The target is PTS sugar transporter subunit IIA from Spirochaetaceae bacterium, possibly a single domain of that protein.

Target sequence: MTDQTLQFGDLVNEDLVLDHLVARDRSDALQKTATILVEKGYCRETFPDAILDRERIHPSGLPMSGHKIAIPHADADHVVTSTILFARLEEPVEWRSMGSIDDRLSVRLVSMFALKEKTLIGDMLETLITVYQHDEILDALIEAEDSEAMFTILKQAVQDYGVRR

Starting minibinder sequence: VSFSEFRRGLEAALERAGLSPADAKAVYDKQLWIFVRLVDRAAHLEEVGASEEEQREVDRQMDREFERAMRAVRRARRERRRRLA

Predicted complex (target, then binder):
Amino acid sequence: MTDQTLQFGDLVNEDLVLDHLVARDRSDALQKTATILVEKGYCRETFPDAILDRERIHPSGLPMSGHKIAIPHADADHVVTSTILFARLEEPVEWRSMGSIDDRLSVRLVSMFALKEKTLIGDMLETLITVYQHDEILDALIEAEDSEAMFTILKQAVQDYGVRR
Amino acid sequence: VSFSEFRRGLEAALERAGLSPADAKAVYDKQLWIFVRLVDRAAHLEEVGASEEEQREVDRQMDREFERAMRAVRRARRERRRRLA
């Protein structure tokens, strides 16, 4: 009998919701957020380089109809404990679109995920994209007063739309 | 097809279909996440140096998904016309 009731809502942690990320550019944003995951023990020290390398070749920007978002992630080999980090950028940062490296996006929200099981990456992508296709959720995240407000919105949304097998 | 071609084709088809904004968004949203999942898988296969056959199979899946997306738009258009008749 297998226990595979990992609920993605359980991966939303208040101390990994950043309401005010200042970054010079995409690489700076990724380095800062990935380093937090290493410092808190979620990811191996190889994770920041893996994120940066993947983003250069396979960018993670999503051209949502409203606010643009990024969903950076790297191979499960770099992960110790599954989690999601959410960051609202203080100023928009230029990203490139997933599947279209020449397409430039002005990103305000970063959703970095780290998953120990590579078979869950597709389900996590579906969950995050489903959440972010709700314009009212994106608007609320941009307008949220602080990280606690963002966390409340994100926890509920991921619980409501989380894909499980 | 590429992600850009998929997106532009789907957007153009939805503009021509004359669906309500809510119906158009529902079709777009569903087809977009399916295709993004395939794009990410294709990226993974390239990163690990998967065989040419595995990579071609994902490419074929992306082509099939584009065709399915076009069919989904046409189905939604037919259902709207029936409701208005």

All structures and outcomes described here are computed predictions, and binding has not been measured for any design.

## Trial 1: position 33

Changing Trp33 to Tyr in the binder's second helix gives a predicted binder about equal to the parent sequence, the best design so far, which here is the starting one. Both rings lie against the target's Glu126 and Ile129, and the tyrosine adds a hydrogen bond to Glu126. Nearby, however, the binder's Arg37 loses its contact with target Gly122 and its salt bridge to target Asp123. The gain and the losses may offset each other, and the edit is not kept.

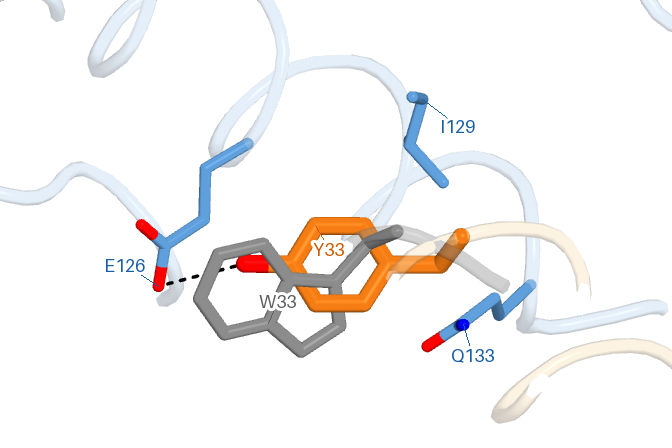
Binder Trp33 to Tyr beside target Glu126, Ile129 and Gln133, with the old side chain in gray, the new one in orange and target residues in blue. Here and below, any dashes link polar atoms that lie close in one sampled model; the text follows the consensus of the predictions, so the two can differ.

## Trial 2: position 32

Leu32 to Ile, also in the second helix, leaves predicted binding essentially unchanged. The leucine has no consistent contact with the target, whereas the isoleucine reaches Pro63 and Met64, a nonpolar patch suited to an aliphatic side chain. In exchange, binder Val36 loses contact with target Leu62, and binder Arg37 loses its salt bridge to target Asp123. Contacts appear to be redistributed without net benefit, and Leu32 stays.

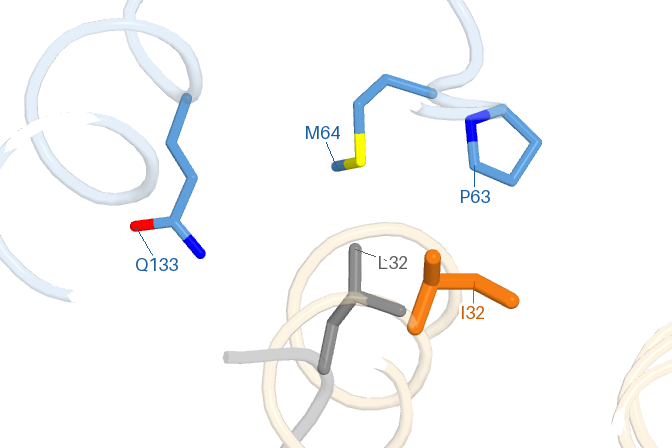
Binder Leu32 to Ile, shown with target Pro63, Met64 and Gln133.

## Trial 3: position 7

With Arg7 to Pro in the first helix, the design is a better predicted binder. Both residues rest against the target's Pro63, so this contact does not need a long, charged side chain. Binder Val39 gains contact with target Gly99, while binder Phe3 loses target Met98 and binder Arg37 loses its salt bridge to target Asp123.

Proline usually disturbs a helix, though it is more easily accommodated near the start of one. It may subtly reposition the first helix, but the contacts do not clearly explain the improvement. Pro7 enters the parent sequence.

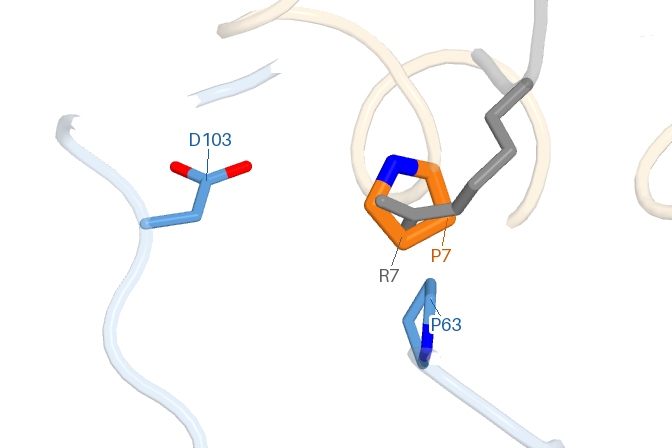
Binder Arg7 to Pro, shown with target Pro63 and Asp103.

## Trial 4: position 32

Leu32 to Pro produces a far poorer predicted binder. In the current parent sequence, Leu32 does touch the target's Pro63 and Met64. With proline, the binder cannot be placed reliably on the target. Proline lacks the amide hydrogen needed for helical hydrogen bonding, and here it falls within the helix that supplies most of the interface. Since isoleucine is tolerated at this position, distortion of the backbone is the likely cause. The edit is discarded.

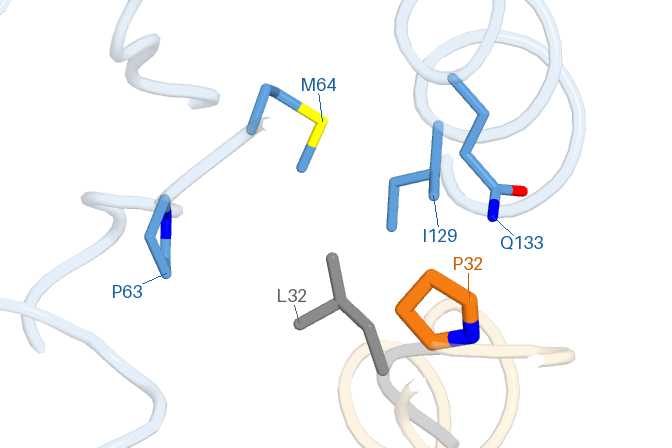
Binder Leu32 to Pro, shown with target Pro63, Met64, Ile129 and Gln133.

## Trial 5: position 31

Replacing Gln31 with Tyr in the second helix yields a better predicted binder. Neither residue makes a lasting contact with the target, and the only gain at the interface is between binder Ser4 and target Ser100. The tyrosine might help the binder's helices settle against each other, but the contacts leave the cause unresolved. Tyr31 is carried forward.

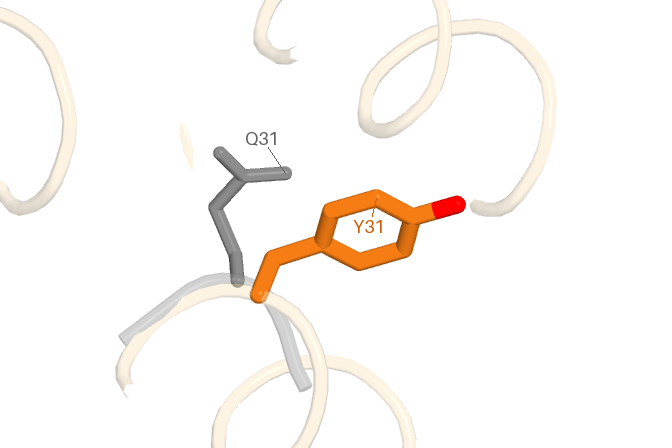
Binder Gln31 to Tyr, with no target residue close enough to be drawn.

## Trial 6: position 40

Asp40 to Thr makes the design a poorer predicted binder. In the starting design, this second-helix aspartate forms a salt bridge with target Arg54 and a hydrogen bond with target His73. In the current parent sequence it only touches target Leu125, as does the threonine.

Other contacts shift. Binder Lys25 exchanges its hydrogen bond to the backbone of target Gln133 for one to target Ser65, and binder Asp29 loses side-on contact with Gln133. Binder Trp33 trades target Leu125 for Gln133, and binder Arg37 gains a salt bridge to target Glu126. Removing a negative charge near the target's Arg54 may be unfavorable, and threonine's branched side chain is also a weak helix former. Asp40 is retained.

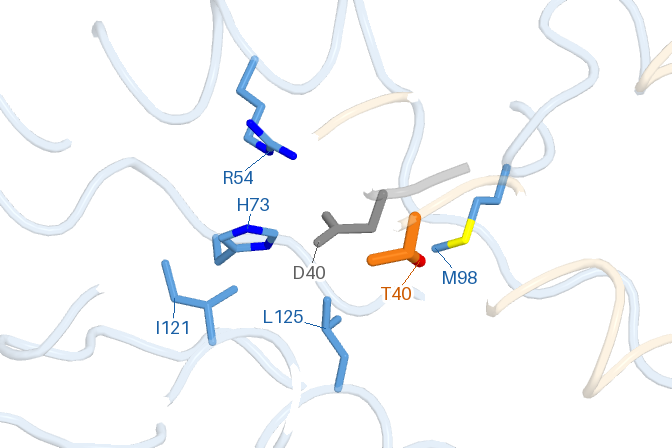
Binder Asp40 to Thr, shown with target Arg54, His73, Met98, Ile121 and Leu125.

## Trial 7: position 39

The edit Val39 to Met gives neither a better nor a poorer predicted binder. Both side chains lie against the target's loop at Met98 and Gly99, and no other contact changes. The site appears to accept either nonpolar residue without rewarding extra length, so the parent sequence keeps valine.

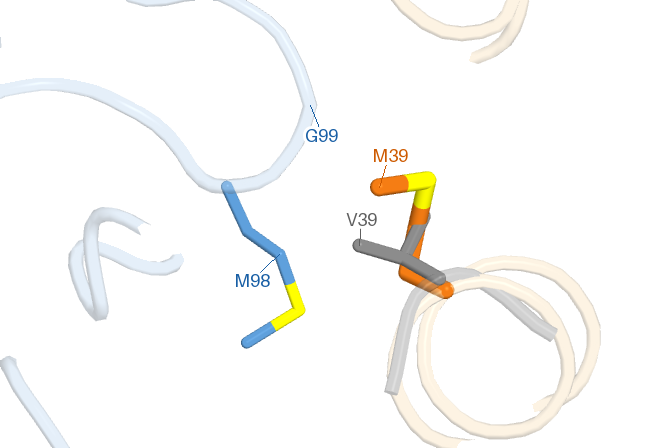
Binder Val39 to Met, shown with target Met98 and Gly99.

## Trial 8: positions 25 and 28

Lys25 to Gln and Tyr28 to Ser, made together in the second helix, give a poorer predicted binder. The lysine donates a hydrogen bond to the backbone of target Gln133 and lies against target Asp135, whereas the glutamine only grazes Gln133. The tyrosine hydrogen-bonds to the backbone of target Pro63 and touches target Ser65, whereas the small serine makes only marginal contact with target Met64 and Gln133.

Binder Phe35 gains contact with target Pro63, evidently too little to compensate. Both edits remove hydrogen bonding to the target's backbone, so the decline cannot be assigned to either alone. Neither is kept.

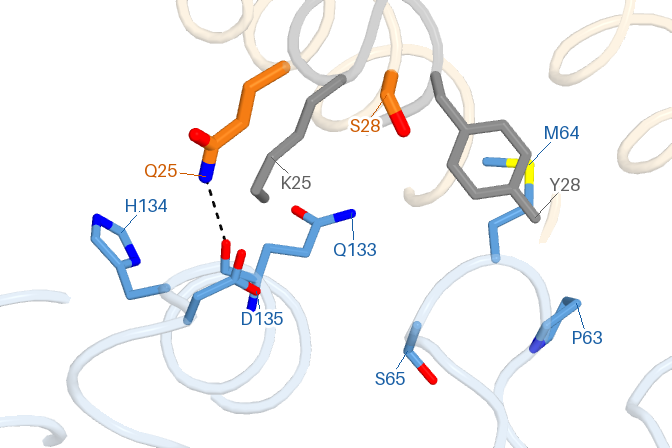
Binder Tyr28 to Ser and Lys25 to Gln, shown with target Pro63, Met64, Ser65, Gln133 and Asp135.

## Trial 9: position 25

After Lys25 to Met, the design is a far poorer predicted binder. The lysine's contacts with target Gln133 and Asp135 give way to a complex with no dependable binding orientation. Methionine has similar length and flexibility but lacks the charged amino group. This suggests that the site depends on a positive hydrogen-bond donor, for which reach alone is no substitute. Lys25 remains.

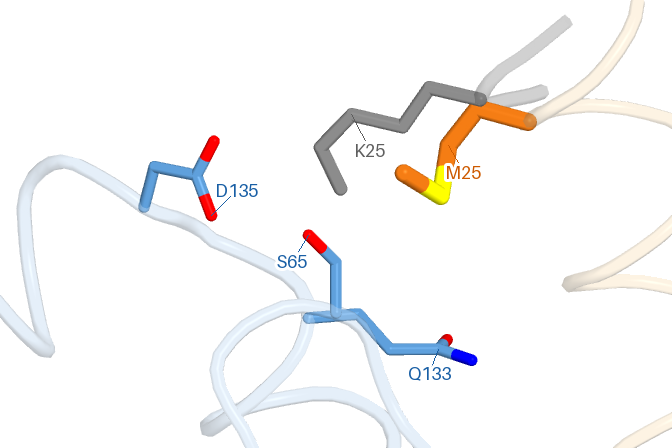
Binder Lys25 to Met, shown with target Ser65, Gln133 and Asp135.

## Trial 10: positions 25 and 43

Combining Lys25 to Thr with Ala43 to Ser results in a much poorer predicted binder. In the parent sequence, Lys25 engages the target's Gln133 and Asp135, while Ala43, farther along the same helix, sits against the target's His58. The edited binder has no well-defined position on the target. Threonine is short and uncharged, and serine is more polar and less helix-favoring than alanine, but this trial cannot separate their effects. Both edits are dropped.

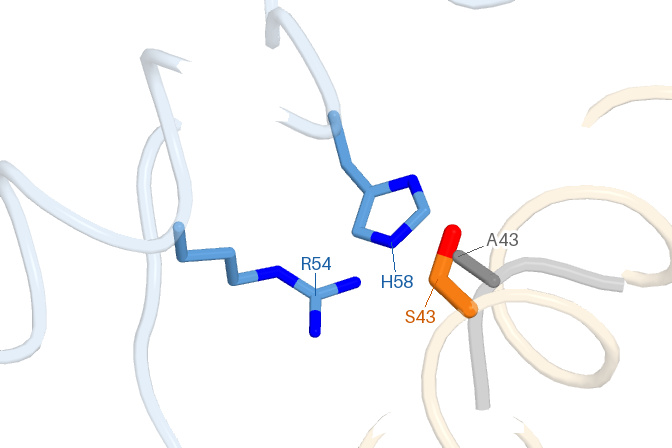
Binder Ala43 to Ser, shown with target Arg54 and His58.

## Trial 11: position 25

Lys25 to Thr on its own is a far poorer predicted binder than the parent sequence. The threonine makes no stable contact with the target, so the lysine's links to Gln133 and Asp135 are gone. Binder Tyr28 also loses contact with target Ser65, although binder Glu46 gains a hydrogen bond to target His58. This edit is sufficient for a decline as large as that in the preceding trial, which leaves the effect of Ser43 unknown. The parent sequence is unchanged.

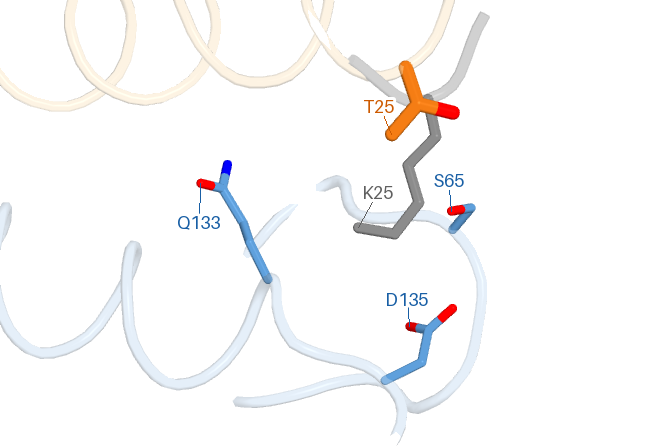
Binder Lys25 to Thr, shown with target Ser65, Gln133 and Asp135.

## Trial 12: position 25

Substituting Lys25 with Glu leads to a much poorer predicted binder. A carboxylate cannot donate the lysine's hydrogen bond to the backbone of target Gln133, and it places negative charge near the target's Asp135. Binder Tyr28 again loses target Ser65. Repulsion probably contributes, but neutral replacements also fare badly, so loss of the amino group is the simpler shared explanation. The edit is rejected.

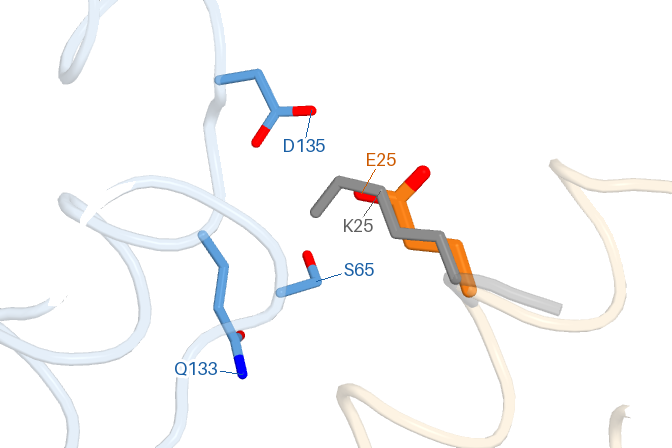
Binder Lys25 to Glu, shown with target Ser65, Gln133 and Asp135.

## Trial 13: position 40

Asp40 to Glu makes the design a better predicted binder. The glutamate keeps the aspartate's contact with target Leu125 and adds a salt bridge to target Arg54 and a hydrogen bond to target His73, restoring interactions seen in the starting design. Its extra methylene group probably lets the same charge reach these partners more easily, and glutamate is also the better helix former. Glu40 becomes part of the parent sequence.

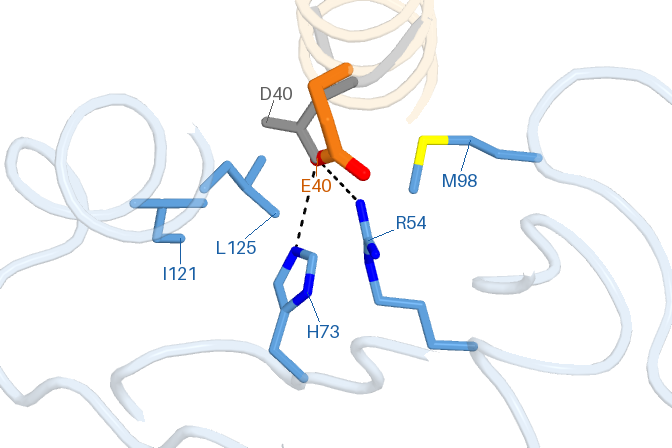
Binder Asp40 to Glu, shown with target Arg54, His73, Met98, Ile121 and Leu125.

## Trial 14: positions 25 and 40

The pair Lys25 to Asn and Glu40 to Leu gives a poorer predicted binder. In this parent sequence, Lys25 forms a salt bridge with target Asp135 as well as its hydrogen bond to the backbone of target Gln133. The asparagine touches only target Ser65. The leucine makes nonpolar contact with target Met98 and Leu125 but cannot reproduce the glutamate's bonds to target Arg54 and His73.

Binder Asp29 also moves from target Gln133 to hydrogen-bond with Ser65, which binder Tyr28 no longer touches, and binder Trp33 gains target Leu62. The new contacts apparently do not replace the charged ones, although the share of each edit is unknown. Neither is carried forward.

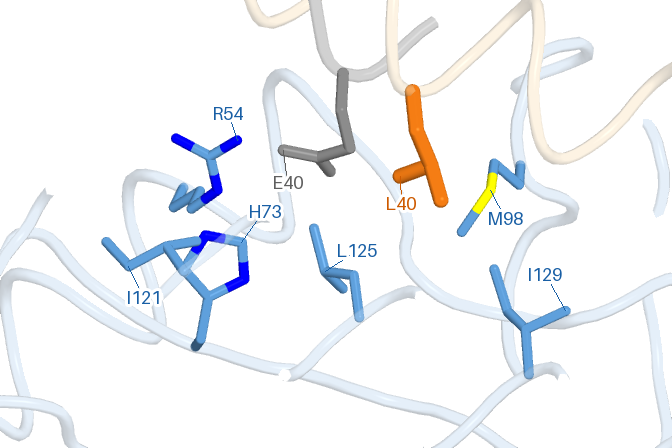
Binder Glu40 to Leu, shown with target Arg54, His73, Met98 and Leu125.

## Trial 15: position 35

Phe35 to Trp in the second helix leaves the design a comparable predicted binder. The phenylalanine lies against the target's Met98, and the larger indole ring reaches target Pro63 as well. There seems to be room for the added bulk, but a wider contact brings no evident advantage. Phe35 stays.

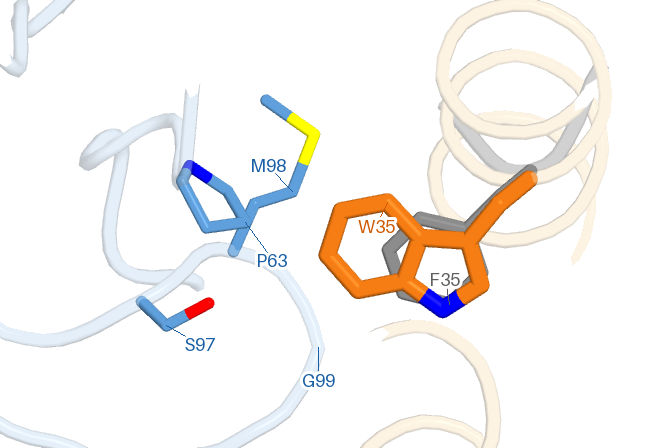
Binder Phe35 to Trp, shown with target Pro63, Ser97, Met98 and Gly99.

## Trial 16: positions 28 and 33

With Tyr28 to Arg and Trp33 to Ile, the design is a better predicted binder. The arginine has no persistent target contact, giving up the tyrosine's hydrogen bond to the backbone of target Pro63 and its contact with target Ser65. The tryptophan covers target Leu125, Glu126 and Ile129, while the smaller isoleucine touches target Glu126 and Gln133.

Binder Val36 gains contact with target Leu62 and Leu125, and binder Ser4 forms a backbone-to-backbone hydrogen bond with target Gly99. Binder Leu32 loses target Pro63, and binder Lys25 loses target Asp135 while keeping its bond to the Gln133 backbone. Removing the aromatic rings may let the helix seat more closely around Val36, but neither edit is tested alone. Both are kept.

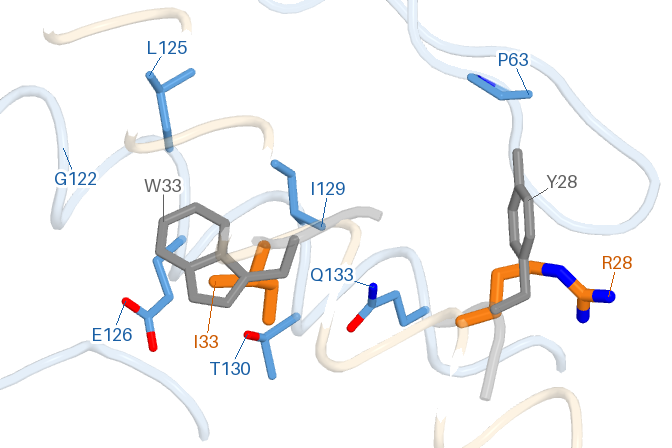
Binder Trp33 to Ile and Tyr28 to Arg, shown with target Pro63, Leu125, Glu126, Ile129 and Gln133.

## Final design

The best design overall carries Arg7 to Pro, Tyr28 to Arg, Gln31 to Tyr, Trp33 to Ile and Asp40 to Glu. It is a far better predicted binder than the starting design, and its interface is modelled with confidence.

Final sequence: VSFSEFPRGLEAALERAGLSPADAKAVRDKYLIIFVRLVERAAHLEEVGASEEEQREVDRQMDREFERAMRAVRRARRERRRRLA

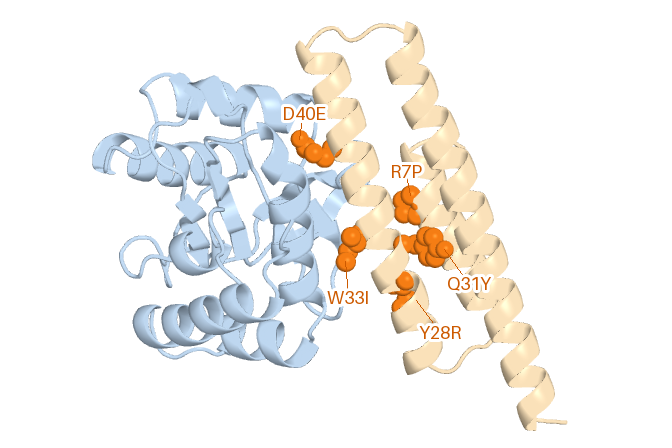
The whole final complex, with the target in pale blue, the binder in pale orange and the side chains that differ from the start as orange spheres.

## What the predictions favor

The predictions favor a binder whose second helix has a nonpolar center flanked by polar anchors. At one end, binder position 25 calls for lysine, a long, positive donor to the backbone of target Gln133, with binder Asp29 also engaging Gln133. Every design that replaces this lysine is a poorer predicted binder. Toward the other end, position 40 does best with glutamate, which reaches target Arg54 and His73. Binder Glu47 also pairs with Arg54, and binder Arg37 with target Asp123 and Glu126, though neither position is varied.

In the center, binder Val36 meets target Leu62, Met98, Leu125 and Ile129. Modest nonpolar side chains suffice around it, as with Val39 at the target's Met98 and Gly99 and Ile33 alongside the Arg28 edit. Extra bulk at binder position 35 or 39 brings no predicted gain. The first helix adds contacts from Phe3 and Ser4 to the target's Gly99 and Ser100, and from Arg8 to the target's Asp103. Binder Pro7 and Tyr31 are favored for reasons the contacts do not establish.

The changes to avoid are neutral or acidic replacements for Lys25, loss of the acidic side chain at position 40, and proline within the main binding helix, as at position 32.